# Designing a minibinder against a GYD domain

An arginine sits on a loop just past the end of a helix in the target, a GYD domain superfamily protein from the Terrabacteria group. Its long side chain offers both a surface to pack against and a positive charge. The helix before it presents a leucine among small residues, and a strand nearby offers hydrogen-bonding partners.

Target sequence: MTFVTLVRLTTEGAKTIGEGRKRYEAYEKLVNDAGGRVVAAYGLLGEYDIVTVTELPNEKAAARIALAAGSRGTVSTQTLTAIPIKEFYDMAEEAVGAAKAAR

Starting binder, 93 residues: SKEEKLKELMAELKDFIDKLIDKKGLSDEEMVEAVKEFISELMKKYGVTEDEVFDYAEEKAKENGLEAEFKEGYKDDESKILFAAVGLYIAEN

A model of the two together, with the target as the first chain:
Amino acid sequence: MTFVTLVRLTTEGAKTIGEGRKRYEAYEKLVNDAGGRVVAAYGLLGEYDIVTVTELPNEKAAARIALAAGSRGTVSTQTLTAIPIKEFYDMAEEAVGAAKAAR
Amino acid sequence: SKEEKLKELMAELKDFIDKLIDKKGLSDEEMVEAVKEFISELMKKYGVTEDEVFDYAEEKAKENGLEAEFKEGYKDDESKILFAAVGLYIAEN
């Protein structure tokens, strides 16, 4: 399963940004140890500071990693379950067809 | 003994986290806050100190290769203890 994580640095995370690389490497290790991988990761300019795209076995694995990531108090995260865009639109088209047939 | 108390504390924490994760509708921040509050309650219940919880969690996490992550990079003592306890939970699951 694919997850998108939006990350904001807390005041402490920003003050200690020089340690940020080690914290990211620790995060990547947690993902790998859970049987997943980090597909992409970017530093951002704007409201959010980092985004990651991960593959993990299930939603519980993603929740455990989110808990670990937030537990240091250096980041605040929002974890989103992602649907591949083709599948997302296939599901939407099926729902529209079902609604029309039910009329 | 103190070790028995800490084992029981971690067992209750594991059950709480497992149930919390099974719930839908909690944000990442809500989960972090809920676990932080519960650890505080458990320390009071079992009569153990923050240092005792941290030392136990660090020792057990070292058995699972997490040593480097425990020493630095915390906002405060609560986050240090939270990360150590959550780290042990993850290492055992």
């Amino acid at each position: 399963m694919t997850f998108v994580t939006l990350v904001r640095l807390t005041t402490e995370g920003a003050k200690t940004i020089g340690e940020g690389r080690k914290r990211y490497e620790a995060y990547e290790k947690l993902v790998n140890d859970a049987g997943g991988r980090v597909v992409a990761a970017y530093g951002l300019l704007g409201e959010y500071d980092i985004v990651t795209v991960t593959e993990l076995p299930n939603e519980k694995a993603a929740a455990r990693i989110a808990l670990a990531a937030g537990s240091r108090g250096t980041v605040s995260t929002q974890t989103l379950t992602a649907i591949p865009i083709k599948e997302f639109y296939d599901m939407a088209e099926e729902a529209v067809g079902a609604a029309k047939a039910a009329r | 003994s103190k070790e028995e108390k800490l084992k029981e504390l971690m067992a209750e924490l594991k059950d709480f986290i497992d149930k919390l994760i099974d719930k839908k509708g909690l944000s990442d921040e809500e989960m972090v806050e809920a676990v932080k509050e519960f650890i505080s309650e458990l320390m009071k219940k079992y009569g153990v100190t923050e240092d005792e919880v941290f030392d136990y969690a660090e020792e057990k996490a070292k058995e699972n290769g997490l040593e480097a992550e425990f020493k630095e990079g915390y906002k405060d003592d609560e986050s240090k203890i939270l990360f150590a306890a959550v780290g042990l939970y993850i290492a055992e699951n």

Every effect described here comes from comparing predicted interfaces, so structures and outcomes alike are computed rather than measured.

At the start, binder helices 1, 2 and 5 cover the target helix from K60 to S71. Binder D28 reaches the strand at target T77 to T79, while binder helix 4 and the following loop meet the arginine, target R72. Each round edits the best design so far and is compared with it. Edited residues always belong to the binder.

## Around the target's arginine loop

Round 1 makes F83→L in helix 5, which is predicted to be harmful. The phenylalanine lies against target S71 and R72, whereas leucine only grazes them, and binder I90 loses contact with target R64. The broad ring probably covers this surface better than a smaller, branched side chain. F83 stays.

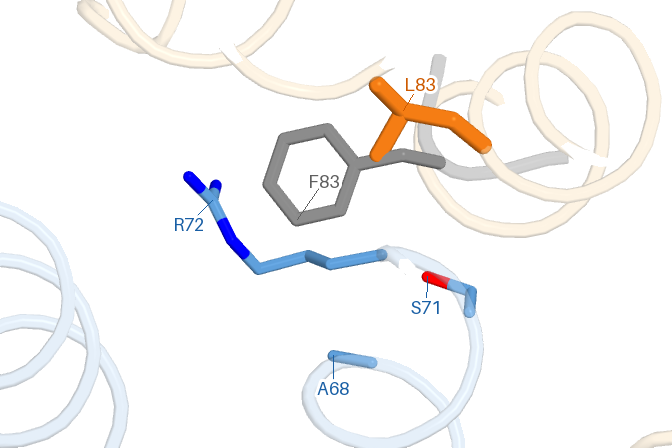
F83→L beside target A68, S71 and R72, with the old side chain in gray, the new one in orange and target residues in blue. Each close-up shows one of several predicted models, with close polar atoms joined by dashes; a bond that most other predictions lack is treated as absent in the text.

Round 2 combines D28→Y + K75→R + F83→K and is predicted to be very harmful. The binder can no longer be placed reliably, so there are no new contacts to read. Tyrosine replaces an aspartate that hydrogen-bonds to target T77 and T79, and lysine brings positive charge to a position facing target R72. Either could matter, and all three edits are dropped.

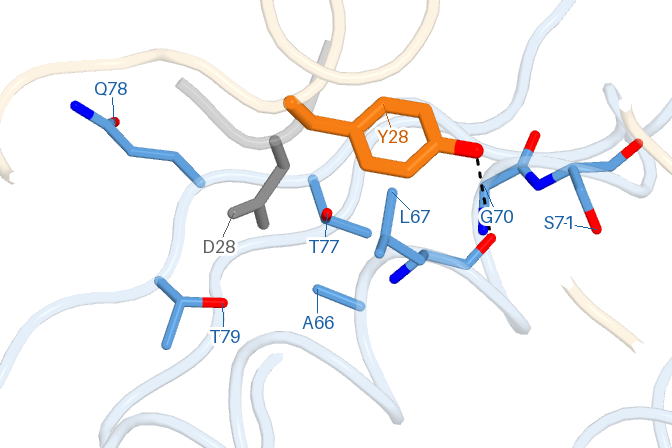
D28→Y with target A66, L67, T77, Q78 and T79.

Round 3 tries Y74→P in the loop after helix 4, and it is predicted to be helpful. Proline rests against target R72 just as tyrosine does, but binder E72 no longer sits close to the like-charged target E19. Because proline restricts the backbone, it may settle the loop into a more suitable shape. P74 is carried forward.

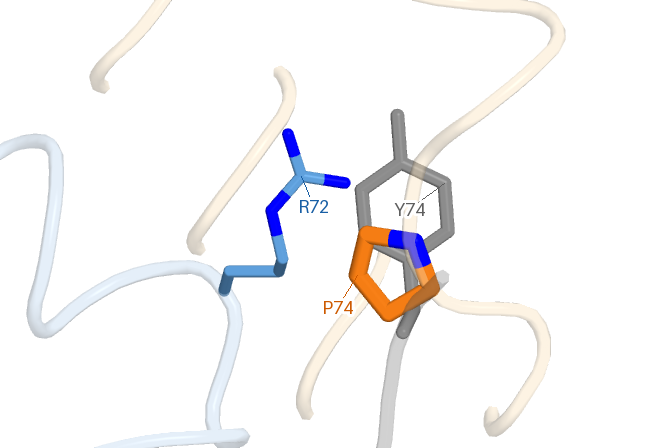
Y74→P next to target R72.

In round 4, E72→L + F83→L + V86→A is predicted to do great harm. L72 touches target E19 and K22 but gives up the glutamate's salt bridge to target K22 and a backbone hydrogen bond to target R72. L83 again scarcely reaches the target, and A86 loses target S71. Thinner packing along helix 5 plausibly contributes, and the set is discarded.

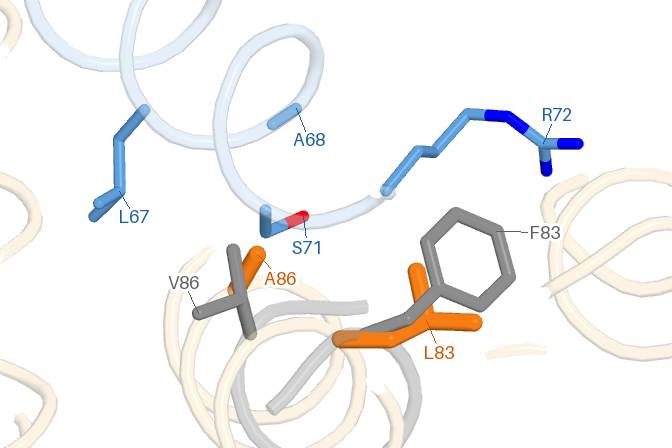
V86→A and F83→L with target L67, A68, S71 and R72.

Round 5 makes E69→L in helix 4, with a strongly harmful predicted effect. In the best design so far, the glutamate only brushes target K29, and the leucine only brushes target R72. These faint contacts do not explain so large a loss. The edit is not kept.

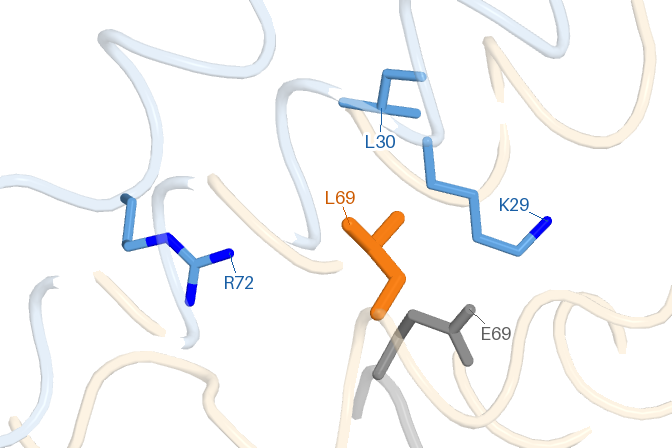
E69→L with target K29, L30 and R72.

Round 6 brings E29→Q + E69→F + K75→A, which is predicted to be helpful. F69 packs against target L30, A68 and R72, with a backbone hydrogen bond to that arginine. Where K75 has no stable partner, A75 meets target E12 and G73 and bonds backbone to backbone with target R72. Q29 still touches target S76 but loses the hydrogen bond. A closer fit around the arginine is a likely reason, although no single edit can take the credit. All three are kept.

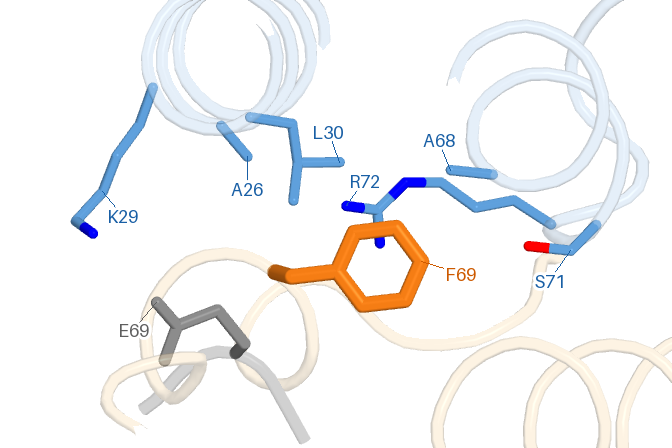
E69→F among target A26, K29, L30, A68, S71 and R72.

Round 7, D18→E + F69→M + L82→W, is predicted to be very harmful. Methionine only skims target L30 and R72, where the ring packs well. W82 adds target G70 to its contact with target S71, and position 18 has no steady partner in either form. Losing the ring may be the main cost, though a bulky tryptophan could also disturb the fit. None is retained.

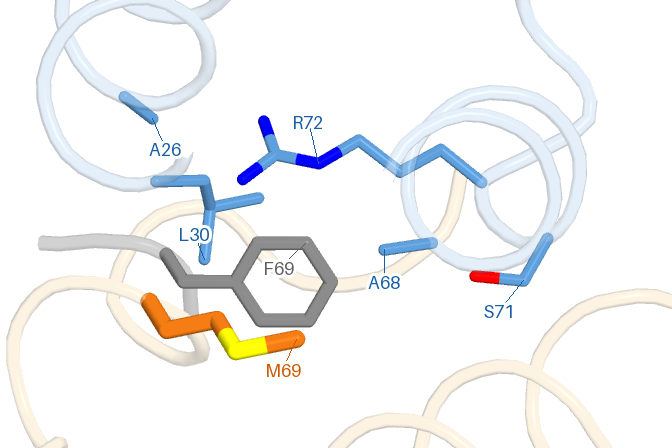
F69→M with target A26, L30, A68, S71 and R72.

For round 8, F69→R + L82→D + F83→I is predicted to be severely harmful. R69 forms a salt bridge with target E19 in place of the ring's contacts, D82 hardly reaches target S71, and I83 loses target R72. The whole binder shifts. New charge pairing apparently cannot make up for the lost nonpolar packing, and the edits are set aside.

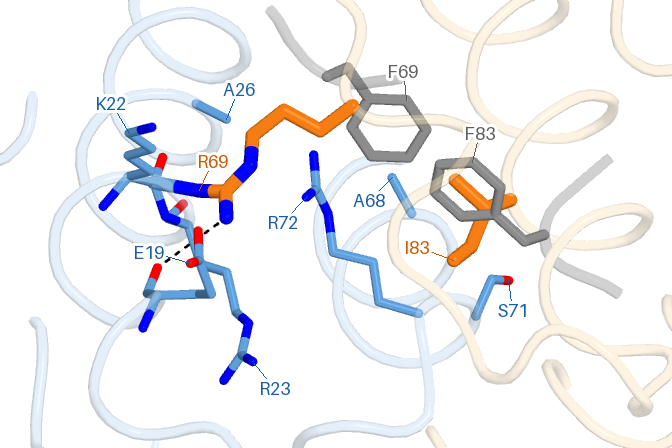
F69→R and F83→I with target E19, K22, R23, A68, S71 and R72.

## The charged edges of the site

Round 9 introduces D22→S + K24→I + A75→Q and is predicted to be very harmful. S22 gains a hydrogen bond to target K60, while I24 loses a faint contact with target E59. Q75 keeps none of alanine's contacts, including the backbone bond to target R72. That loss may explain part of the result, but binder I21 also lets go of target K60 and L67. The round 6 design stands.

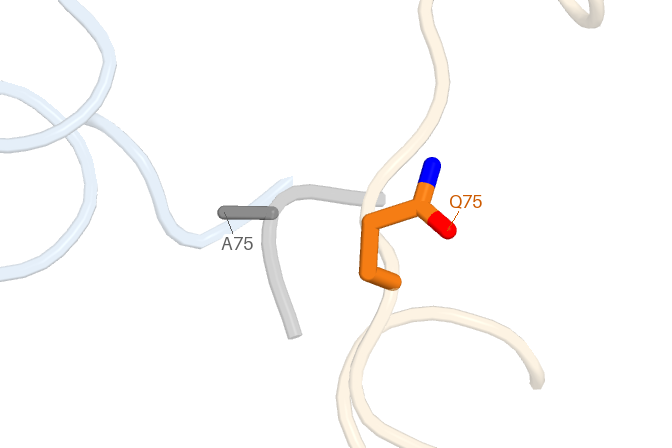
A75→Q, with the old binder laid onto the new pose and no target residue near enough to draw.

In round 10, E72→D + L82→Q + I90→H is predicted to be harmless, leaving things about the same. D72 forms salt bridges with target R23 and R72 but remains near target E19. Q82 and H90 hydrogen-bond to the backbones of target S71 and R64, respectively, while binder S79 loses its bond to target R72. Polar groups must shed water to pair up, which may cancel the gains. The edits are not adopted.

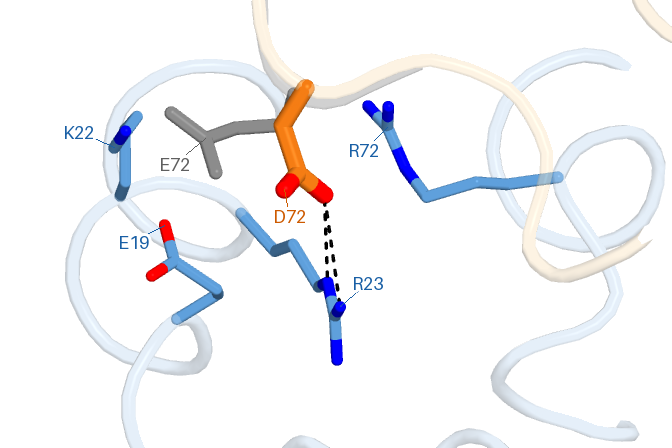
E72→D among target E19, K22, R23 and R72.

## Along the target's helices

Round 11 makes V35→A in helix 2, an edit predicted to be harmful. Both side chains only graze target L67, yet with alanine, binder I21 and M31 lose that leucine and binder F69 loses target A68. Valine may therefore act indirectly, supporting the helices that carry those residues. V35 stays.

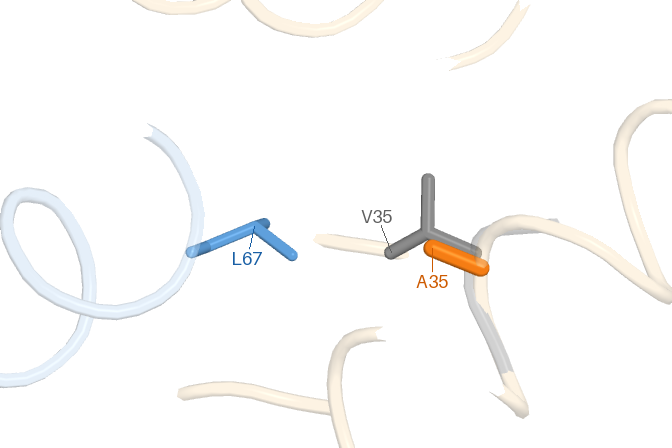
V35→A near target L67.

Round 12 pairs D76→L + V86→I, and the predicted effect is harmful. L76 replaces a like-charge approach to target E12 with packing, and I86 keeps valine's contacts with target L67, A68 and S71. However, binder G73 and S79 lose their hydrogen bonds to target R72. A disturbed loop may outweigh the relief of repulsion, and the pair is dropped.

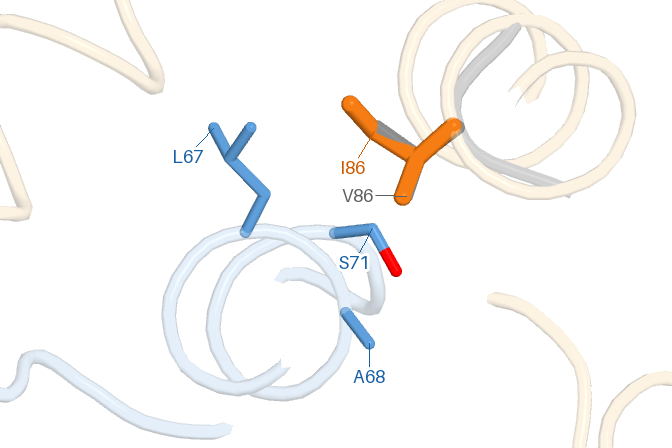
V86→I against target L67, A68 and S71.

Round 13, A68→V in helix 4, is predicted to be neutral. Alanine lightly touches target A26 and R72, while valine packs against target A26 and K29. Extra contact at this margin seems to add little, so the binder keeps its alanine.

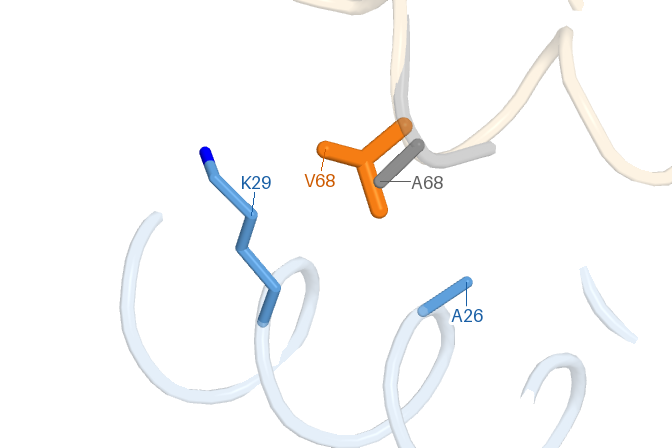
A68→V with target A26 and K29.

Round 14 tests F83→H, which is predicted to be very harmful. Histidine retains the packing on target S71 and R72 and even adds a hydrogen bond to the serine, though binder I21 loses target L67. The contacts alone do not account for the size of the drop. Together with round 1, this suggests that the position needs a side chain both large and nonpolar. F83 remains.

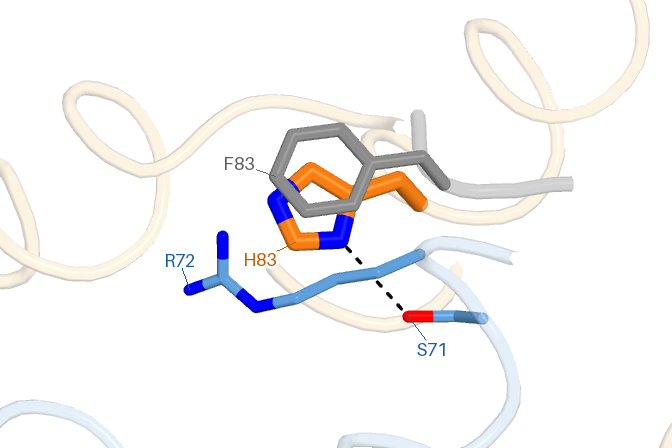
F83→H beside target S71 and R72.

In round 15, I21→T + F69→P is predicted to be strongly harmful. Isoleucine in helix 1 spans target K60, A63, R64 and L67, whereas threonine reaches only the alanine. P69 makes no lasting contact, and proline can also distort a helix. Packing is lost in separate places, so the blame cannot be divided. Neither edit is kept.

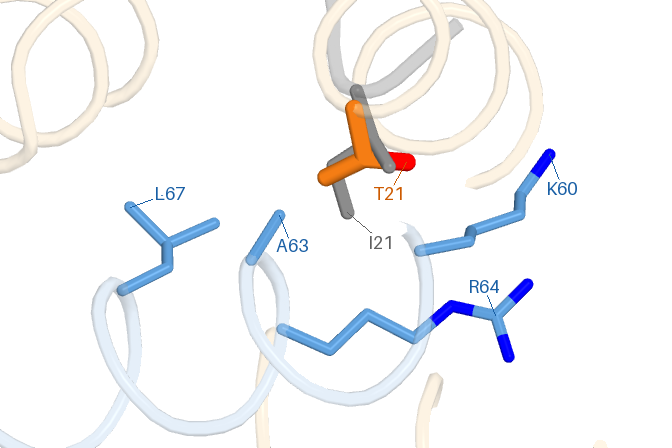
I21→T with target K60, A63, R64 and L67.

## The target's strand and the adjoining loop and helix

Round 16 applies Q29→W + F69→Q, with a very harmful predicted result. W29 leaves target S76 and only skims target T77. Q69 preserves the backbone hydrogen bond to target R72 but none of the ring's packing, which suggests that the bond alone is not enough. Both edits are discarded.

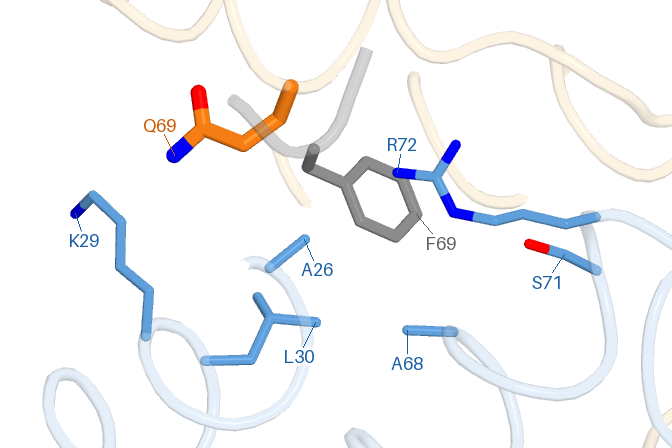
F69→Q among target A26, K29, L30, A68, S71 and R72.

Round 17 combines D18→W + D28→L + N93→Y and is predicted to be severely harmful. No dependable arrangement of the complex emerges. Before the edits, D18 and N93 have little or no contact, while D28 hydrogen-bonds to target T77 and T79, as a leucine side chain cannot. The parallel with round 2 points to D28, although neither round isolates it. The set is dropped.

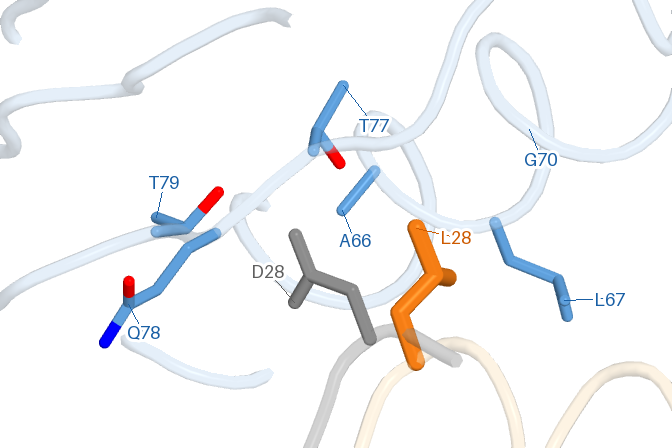
D28→L with target A66, L67, G70, T77, Q78 and T79.

Round 18 makes A75→Y + S79→L + V86→F, which is predicted to do great harm. Y75 keeps the backbone bond to target R72 and adds target T16 and T74, while F86 touches the same residues as valine. L79 loses serine's hydrogen bond to the backbone of target R72. Crowding by the larger side chains is possible, but the contacts leave the cause unclear. None is carried forward.

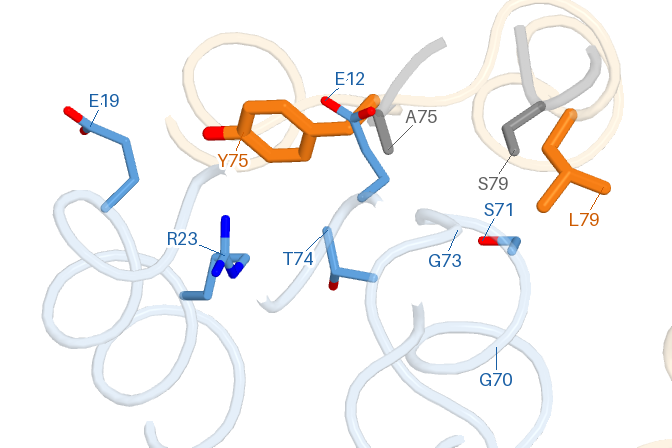
A75→Y and S79→L with target E12, G70, S71, G73 and T74.

In round 19, V32→L + N93→S is predicted to be helpful. Valine in helix 2 touches only target G70, whereas leucine reaches target L67, G70 and S71. Position 93 just brushes target R64 either way. Elsewhere, binder K24 gains a salt bridge to target E59 and binder Y89 a hydrogen bond to target R64, while binder I21, M31 and S79 give up some contact. Leucine plausibly fills the space over the target's glycine, though its effect is not isolated. Both edits are kept.

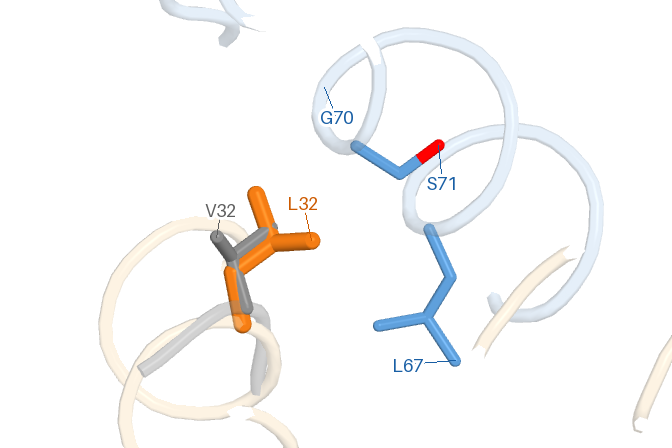
V32→L against target L67, G70 and S71.

## The whole interface

The best design overall comes from round 19 and carries E29→Q + V32→L + E69→F + Y74→P + K75→A + N93→S. Its interface is confidently modelled and is predicted to be far better than the starting one.

Final sequence: SKEEKLKELMAELKDFIDKLIDKKGLSDQEMLEAVKEFISELMKKYGVTEDEVFDYAEEKAKENGLEAFFKEGPADDESKILFAAVGLYIAES

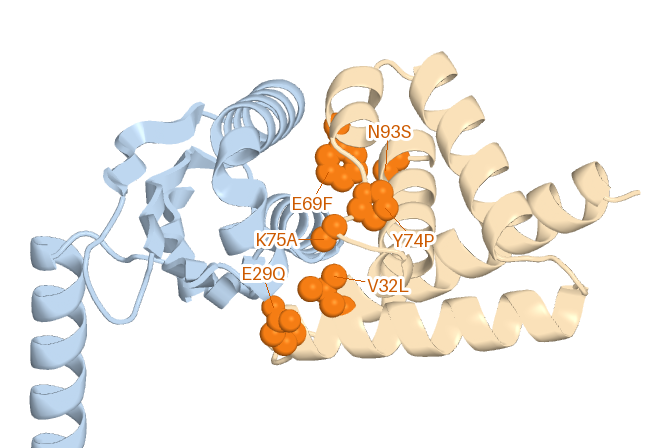
The final complex, with the target in pale blue, the binder in pale orange and side chains that differ from the start as orange spheres.

Around target R72, the predictions favor nonpolar aromatic rings at binder positions 69 and 83. The evidence is most direct for F83, where leucine and histidine each fare worse alone. Every replacement of F69 also fares much worse, though always alongside other edits. In the loop between the rings, the predictions favor P74 and a small A75, with the backbone hydrogen-bonded to the arginine.

Along the target helix from K60 to S71, they favor hydrophobic packing from binder I21, M31, L32, L82 and V86, with V35 apparently in support. At the strand, they favor a short hydrogen-bond acceptor, binder D28, facing target T77 and T79. Binder D22 and K24 complete the modelled edge by pairing with target K60 and E59.

The predictions argue against replacing D28 with a bulky hydrophobic residue, giving up either ring, trimming the supporting valine or enlarging several side chains near the target loop at once. Added salt bridges and hydrogen bonds bring no reliable predicted gain here, especially when they come at the expense of close nonpolar packing.